# Fitting a helical minibinder to a helix-turn-helix protein

The site on this helix-turn-helix DNA-binding domain protein poses a problem of mixed chemistry. Its helices present leucine, isoleucine, valine and phenylalanine among polar and charged side chains, so a binder has to cover nonpolar surface while leaving the polar groups with partners or access to water.

Target sequence: MITENQAKALASLLHEIRPKWSIPAMLKLLEKNHTHPAPFHDITVAAVTAARDPKVETPGAIFIDQRFWPAETKTYLPKPPPCADHIGESATNCRSCWADVKTGLRPVEAIGKHHQPESEDDNEPPASP

Starting binder, 63 residues: SSKEIRELISLLTIATRLNIKYTRLAMGGSRKNAEIAANLGEIIVAVTDMLIPEIERYIEENN

The two are predicted to dock like this:
Amino acid sequence: MITENQAKALASLLHEIRPKWSIPAMLKLLEKNHTHPAPFHDITVAAVTAARDPKVETPGAIFIDQRFWPAETKTYLPKPPPCADHIGESATNCRSCWADVKTGLRPVEAIGKHHQPESEDDNEPPASP
Amino acid sequence: SSKEIRELISLLTIATRLNIKYTRLAMGGSRKNAEIAANLGEIIVAVTDMLIPEIERYIEENN
């Protein structure tokens, strides 16, 4: 959990690392997540890790992406909902849905959701002697 | 690795400069700035905790 003044301190540091991450936007993000069970120390580590990753474009990733959290702190993140179509997969990171996207069987916006394409006229093999 | 050590030292430098900035602003009587300075101190501890294992690993690998 973090306090308002802890959020101000952290936002000031993150803005110096990432000038495009505005202090008001970071304060709103941290306020939205102020009841997060992780202590300020662990939130700071995750935020700094995300801010130093050049592939991270927005600070929201801090509280969504588990890769910024050391293994011992990943249990603080809420579990994503299960995939509606694939047992044992996460709706936000379903490997079976992503495989379907790669092969053109599922649109990207249907990842983690129930998807029934319209009927397919498949398996009309060519007649061959 | 030496890259991670260098990056964490750079980050610690930034956090320390911010801590000094807000400490100086707090000397003008601002309680909010004093609280920000104190919380930057906690951030410095967190970054130092990230740095220490990297330094220990570097020393062990170079002995």

All the structures here, and all the effects on binding drawn from them, are computed rather than measured.

The binder begins with helix 1 lying against target S12, L13, E16, I17 and R52, while helix 2 runs from target N5 and A9 across F40 and T44 to V48. Each trial mutates the running best, which at first is the starting design. Mutations are always in the binder.

## The nonpolar faces of the two helices

Trial 1 is I43R, and predicted binding is impaired. Binder I43 sits on helix 2 against target A9, L10, F40 and T44, a largely nonpolar patch well suited to a branched hydrocarbon. With arginine, the binder cannot be placed reliably. The likely difficulty is that a long, charged side chain would have to shed water in a place that offers no countercharge. I43 stays.

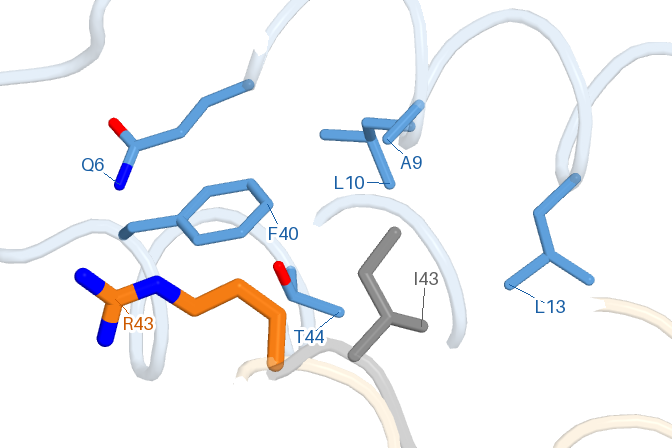
I43R laid onto the earlier design's pose, with the old side chain gray, the new one orange and target Q6, A9, L10, L13, F40 and T44 blue. These views use one predicted model apiece and draw its polar contacts as dashes; the description keeps to bonds found in a majority of the models.

Trial 2, M50E, is expected to weaken the complex. Two turns further along helix 2, binder M50 rests on target V45 and V48. The glutamate variant gives no dependable arrangement to inspect, but valines cannot compensate a carboxylate for lost hydration, whereas flexible methionine can mould itself to them. Methionine is retained.

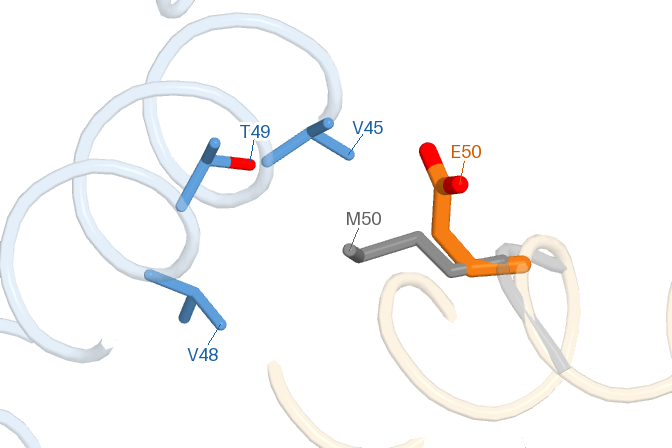
M50E laid onto the earlier design's pose, beside target V45, V48 and T49.

Trial 3 is A15I, which, if tested, should come out behind the running best. Binder A15, on helix 1, only grazes target L13, and isoleucine leaves the docking uncertain. Since both residues are nonpolar, I suspect shape: a light contact need not mean there is room for a beta-branched side chain. The starting design stands.

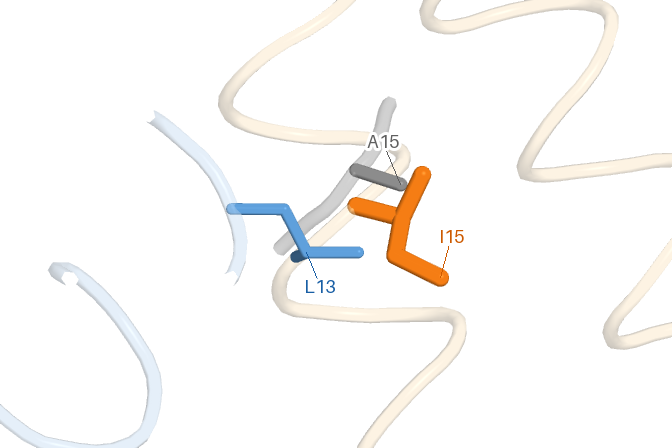
A15I beside target L13.

## Helix 2 against the target's N-terminal helix

Trial 4 is N39G, and modelled binding is greatly improved. Binder N39 hydrogen-bonds to the backbone of target N5 and leans on Q6. Glycine gives up that bond and merely brushes target Q6, A9 and F40. Elsewhere, however, binder E42 gains a hydrogen bond to target Q6, and binder E4 gains a salt bridge to target R52.

Glycine usually costs a helix some stability, so something presumably repays it here. My reading is that removing the side chain lets the whole binder seat itself better, which would account for a new contact as far away as helix 1. A residue can make a respectable hydrogen bond and still be in the way. N39G becomes the running best.

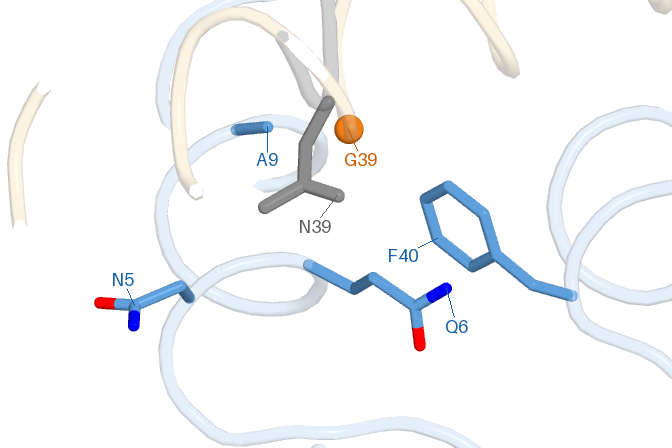
N39G among target N5, Q6, A9 and F40.

## The start of helix 1 and target R52

Trial 5, E4D, is expected to weaken the complex considerably. Aspartate keeps the negative charge on a side chain one methylene shorter, and like glutamate it forms a salt bridge with target R52. The contacts therefore do not explain so large a loss. The running best keeps E4.

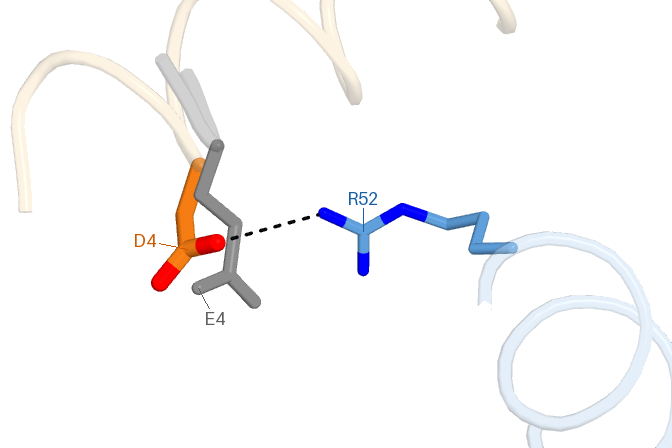
E4D opposite target R52.

Trial 6 puts E4K at the same position, and this variant is predicted to fall far behind the running best. No trustworthy model of its complex emerges. Lysine cannot replace glutamate as a partner for target R52, and repulsion between the positive charges may add to the cost. The mutation is dropped.

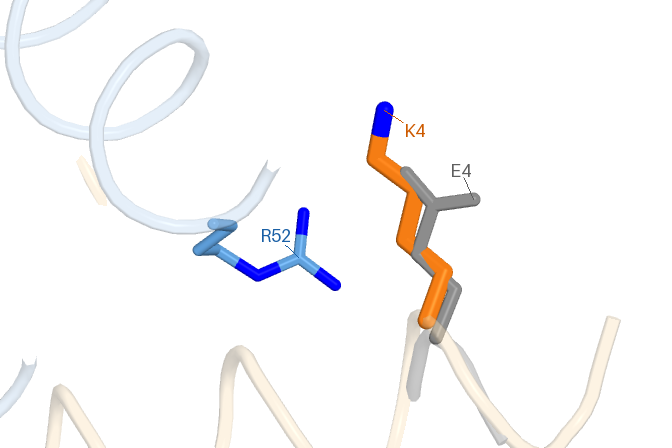
E4K laid onto the earlier design's pose, near target R52.

Trial 7 is E4W, and computed binding is severely impaired. Tryptophan can stack against arginine in principle, but here the acidic partner of target R52 is gone and the binder's placement becomes uncertain. Glutamate stays, having outperformed a shorter acid, a base and an aromatic. In this background, geometry as well as charge seems to matter.

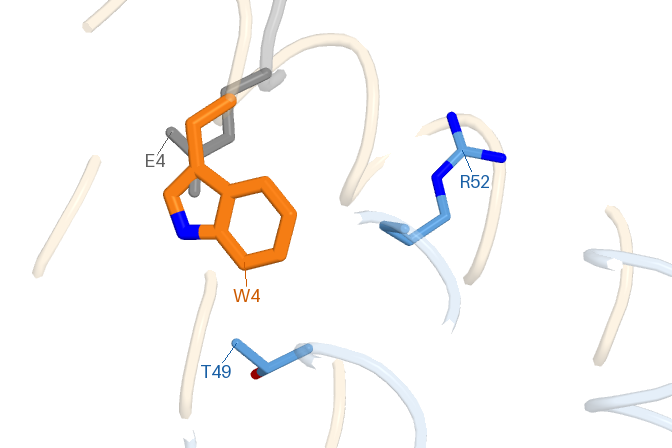
E4W with target T49 and R52.

## Packing around target T44 and V48

Trial 8, A46L, is expected to make the complex much weaker. Binder A46, on helix 2, fits its methyl group against target H41 and T44. The leucine variant has no well-defined bound position. The helices probably approach so closely here that a larger side chain would wedge them apart, and alanine is kept.

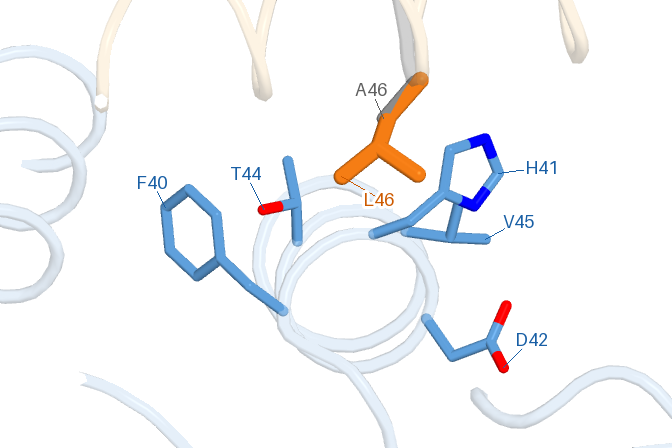
A46L laid onto the earlier design's pose, with target F40, H41, D42, T44 and V45.

Trial 9 is L11I, which the prediction puts far ahead of the running best. On helix 1, binder L11 contacts target I17 and R52. Isoleucine keeps both and also reaches target L13 and V48, spanning nonpolar residues from two target helices. The side chains are isomers, so the gain plausibly comes from shape: branching nearer the backbone puts the same amount of hydrocarbon where it fits better. L11I is carried forward with N39G.

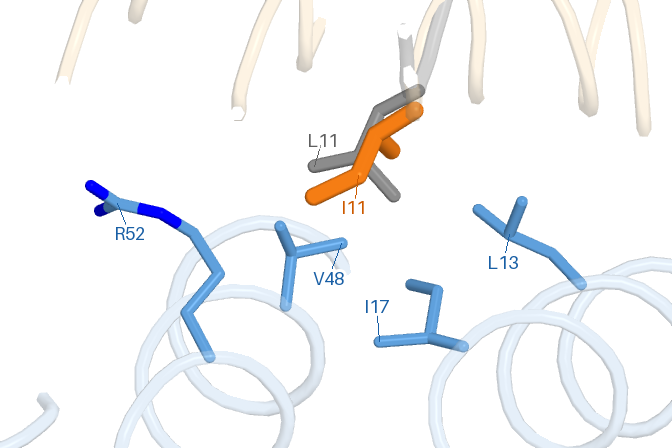
L11I among target L13, I17, V48 and R52.

## The ends of the helix 2 footprint and target E16

Trial 10 combines K32R/V47Y/D49S, and predicted binding suffers. Binder position 32 remains a positive charge close to target K8. Binder V47 only skims target V48, whereas tyrosine lies against target V45. Binder D49 touches and hydrogen-bonds to target H41, while serine makes no lasting contact.

The changes spread further. Binder L18, E42 and I43 gain packing against target E16, Q6 and L13, respectively. Meanwhile binder E7 loses its salt bridge to target R52, and binder I11 and I36 come away from target L13 and N5. The losses apparently outweigh the new packing, but no single mutation can be blamed, and none is kept.

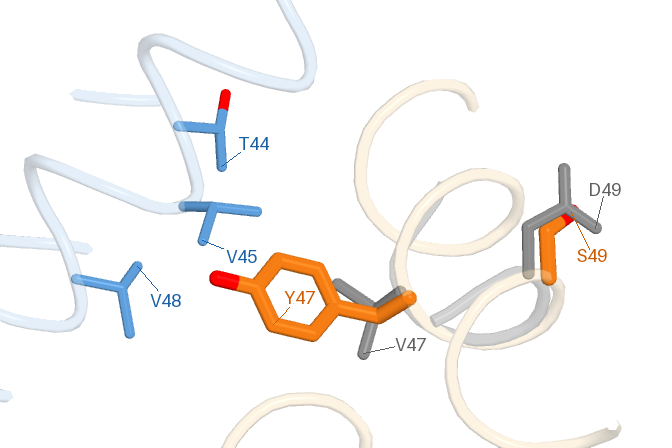
V47Y and D49S near target T44, V45 and V48, with the old binder laid onto the new pose.

Trial 11, E4D/I14R/P53K, is expected to strengthen the complex. Binder I14, on helix 1, lies against target L13 and E16. Arginine gives up the leucine but stays against the glutamate and forms a salt bridge with it, while neighbouring binder A15 settles onto target L13. At binder position 4, glutamate by now both packs and pairs with target R52, and aspartate keeps only the salt bridge. Binder position 53 has no consistent target contact before or after.

The new charge pair is an appealing explanation, but the mutations arrive together and none can take the credit. E4D, so costly alone in an earlier background, may be tolerated here or simply outweighed. All three enter the running best.

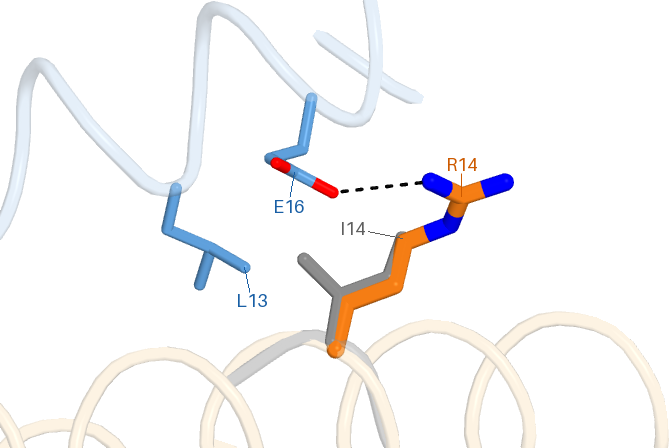
I14R beside target L13 and E16.

Trial 12 is K53L, which, if tested, should come out about level with the running best. Neither lysine nor leucine at this helix 2 position engages the target persistently, which probably explains why exchanging charge for hydrocarbon matters so little. K53 stays.

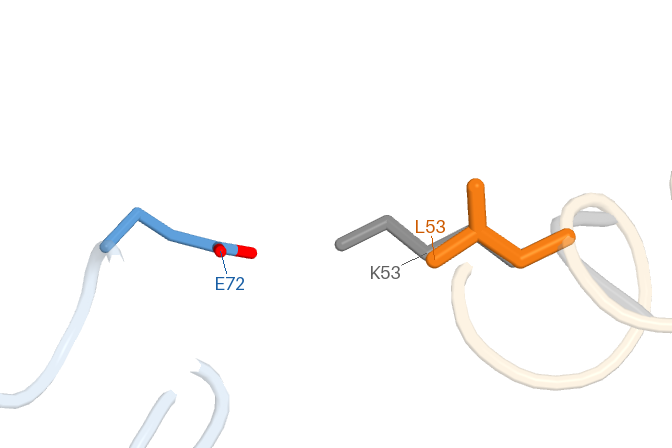
K53L with target E72.

Trial 13 is R14K, and modelled binding is essentially unchanged. Lysine still lies along target E16 but does not form arginine's salt bridge. That suggests the bridge is worth little on balance, as is common for surface ion pairs that compete with water. R14 is retained.

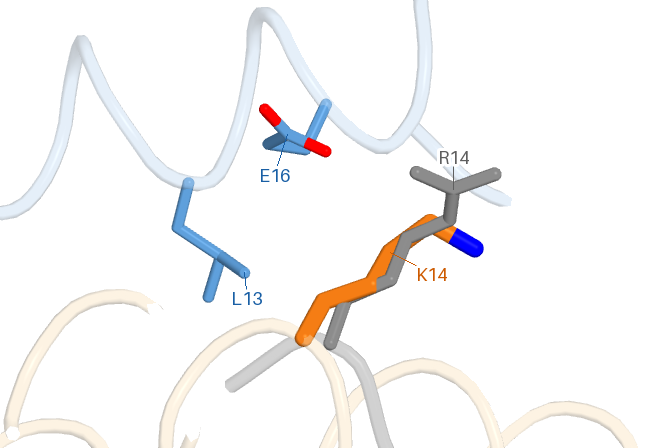
R14K beside target L13 and E16.

Trial 14, L18Y, is expected to loosen the complex. Binder L18, a turn further along helix 1, covers target S12 and L13. Tyrosine keeps the serine contact but trades target L13 for E16, which it both touches and hydrogen-bonds. The new polar interaction seems a poor return for lost leucine-to-leucine packing, and L18 stays.

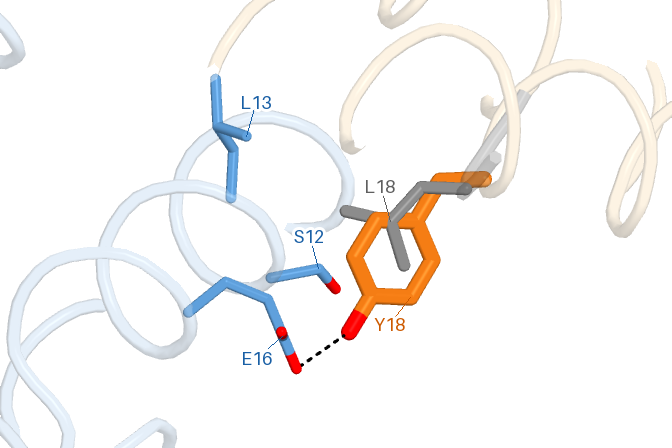
L18Y with target S12, L13 and E16.

Trial 15 is R14M, predicted to finish roughly even with the running best. Methionine cannot form a salt bridge, yet it stays against target E16 and adds contact with target I17. Arginine, lysine and methionine are all long and flexible, so the ability to lie along this surface may count for more than charge. The running best keeps arginine.

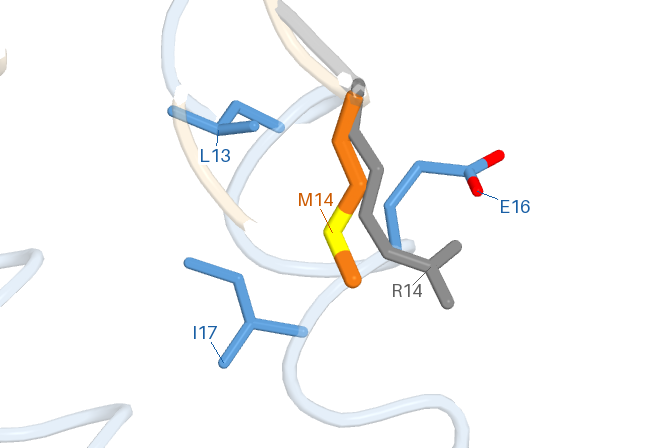
R14M with target L13, E16 and I17.

## Around target Q6, A9 and S12

Trial 16 combines Y22L/E42D/V45D, and computed binding is badly impaired. On helix 1, binder Y22 makes a glancing contact with target S12 that leucine loses. On helix 2, aspartate at position 42 preserves glutamate's hydrogen bond to target Q6 and its contact with target F40. Binder position 45 just reaches target H41 as either valine or aspartate, and binder R14 gains a hydrogen bond to the backbone of target E16.

These modest changes do not account for the size of the loss. Aspartate is a poor helix former, and two placed about a turn apart could also repel each other, but that is conjecture and no mutation is isolated. The set is discarded.

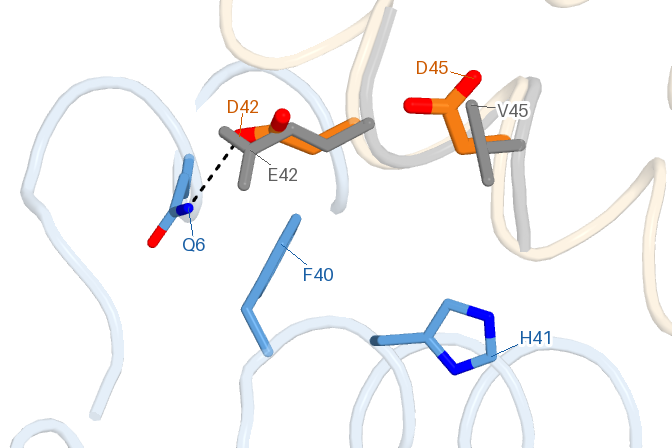
E42D and V45D near target Q6, F40 and H41.

Trial 17, L40F, is expected to leave the strength of the complex much as it is. Binder L40, on helix 2, rests on target A9, and phenylalanine does the same, although binder L18 loses its contact with target S12. There appears to be room for the ring, but it finds no additional partner. Leucine stays.

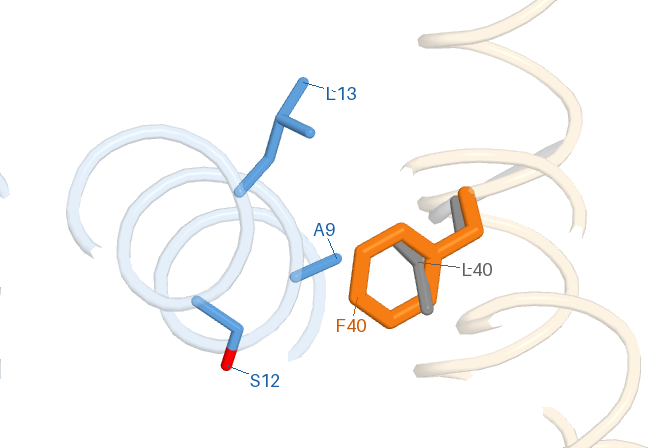
Binder mutation L40F with target A9, S12 and L13.

## The interface as a whole

The best design overall is the one from trial 11. It carries E4D/L11I/I14R/N39G/P53K relative to the start and is predicted to bind far better, with a confidently modelled interface.

Final sequence: SSKDIRELISILTRATRLNIKYTRLAMGGSRKNAEIAAGLGEIIVAVTDMLIKEIERYIEENN

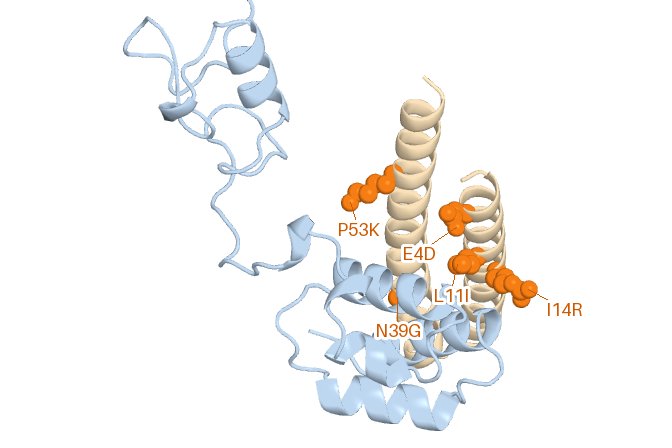
The whole final complex, with the target pale blue, the binder pale orange and the side chains that differ from the start as orange spheres.

The predictions favor a closely fitted nonpolar centre. Binder I11 spans target L13, I17, V48 and R52, binder I43 covers target A9, L10, F40 and T44, and binder M50 lies on target V45 and V48. Leucine suits binder position 18, against target L13, while either leucine or phenylalanine serves at position 40. Between these larger side chains the models prefer small ones: glycine at binder position 39 and alanine at 15 and 46.

Around that centre, the favored design offers acidic partners, with binder D4 and E7 facing target R52, and binder E35, E42 and D49 hydrogen-bonding to target N5, Q6 and H41. Of these, only position 4 is varied alone. Glutamate is strongly preferred in that comparison, and aspartate appears in the best design only alongside other changes. Binder position 14 accepts a long, flexible side chain, positive or neutral, and position 53 takes lysine or leucine about equally well.

The predictions argue against charge in the nonpolar contacts at binder positions 43 and 50, added bulk at 15 and 46, lysine or tryptophan at 4, and tyrosine at 18. Where a hydrogen bond seems to compete with close fit, as at positions 18 and 39, they favor the fit.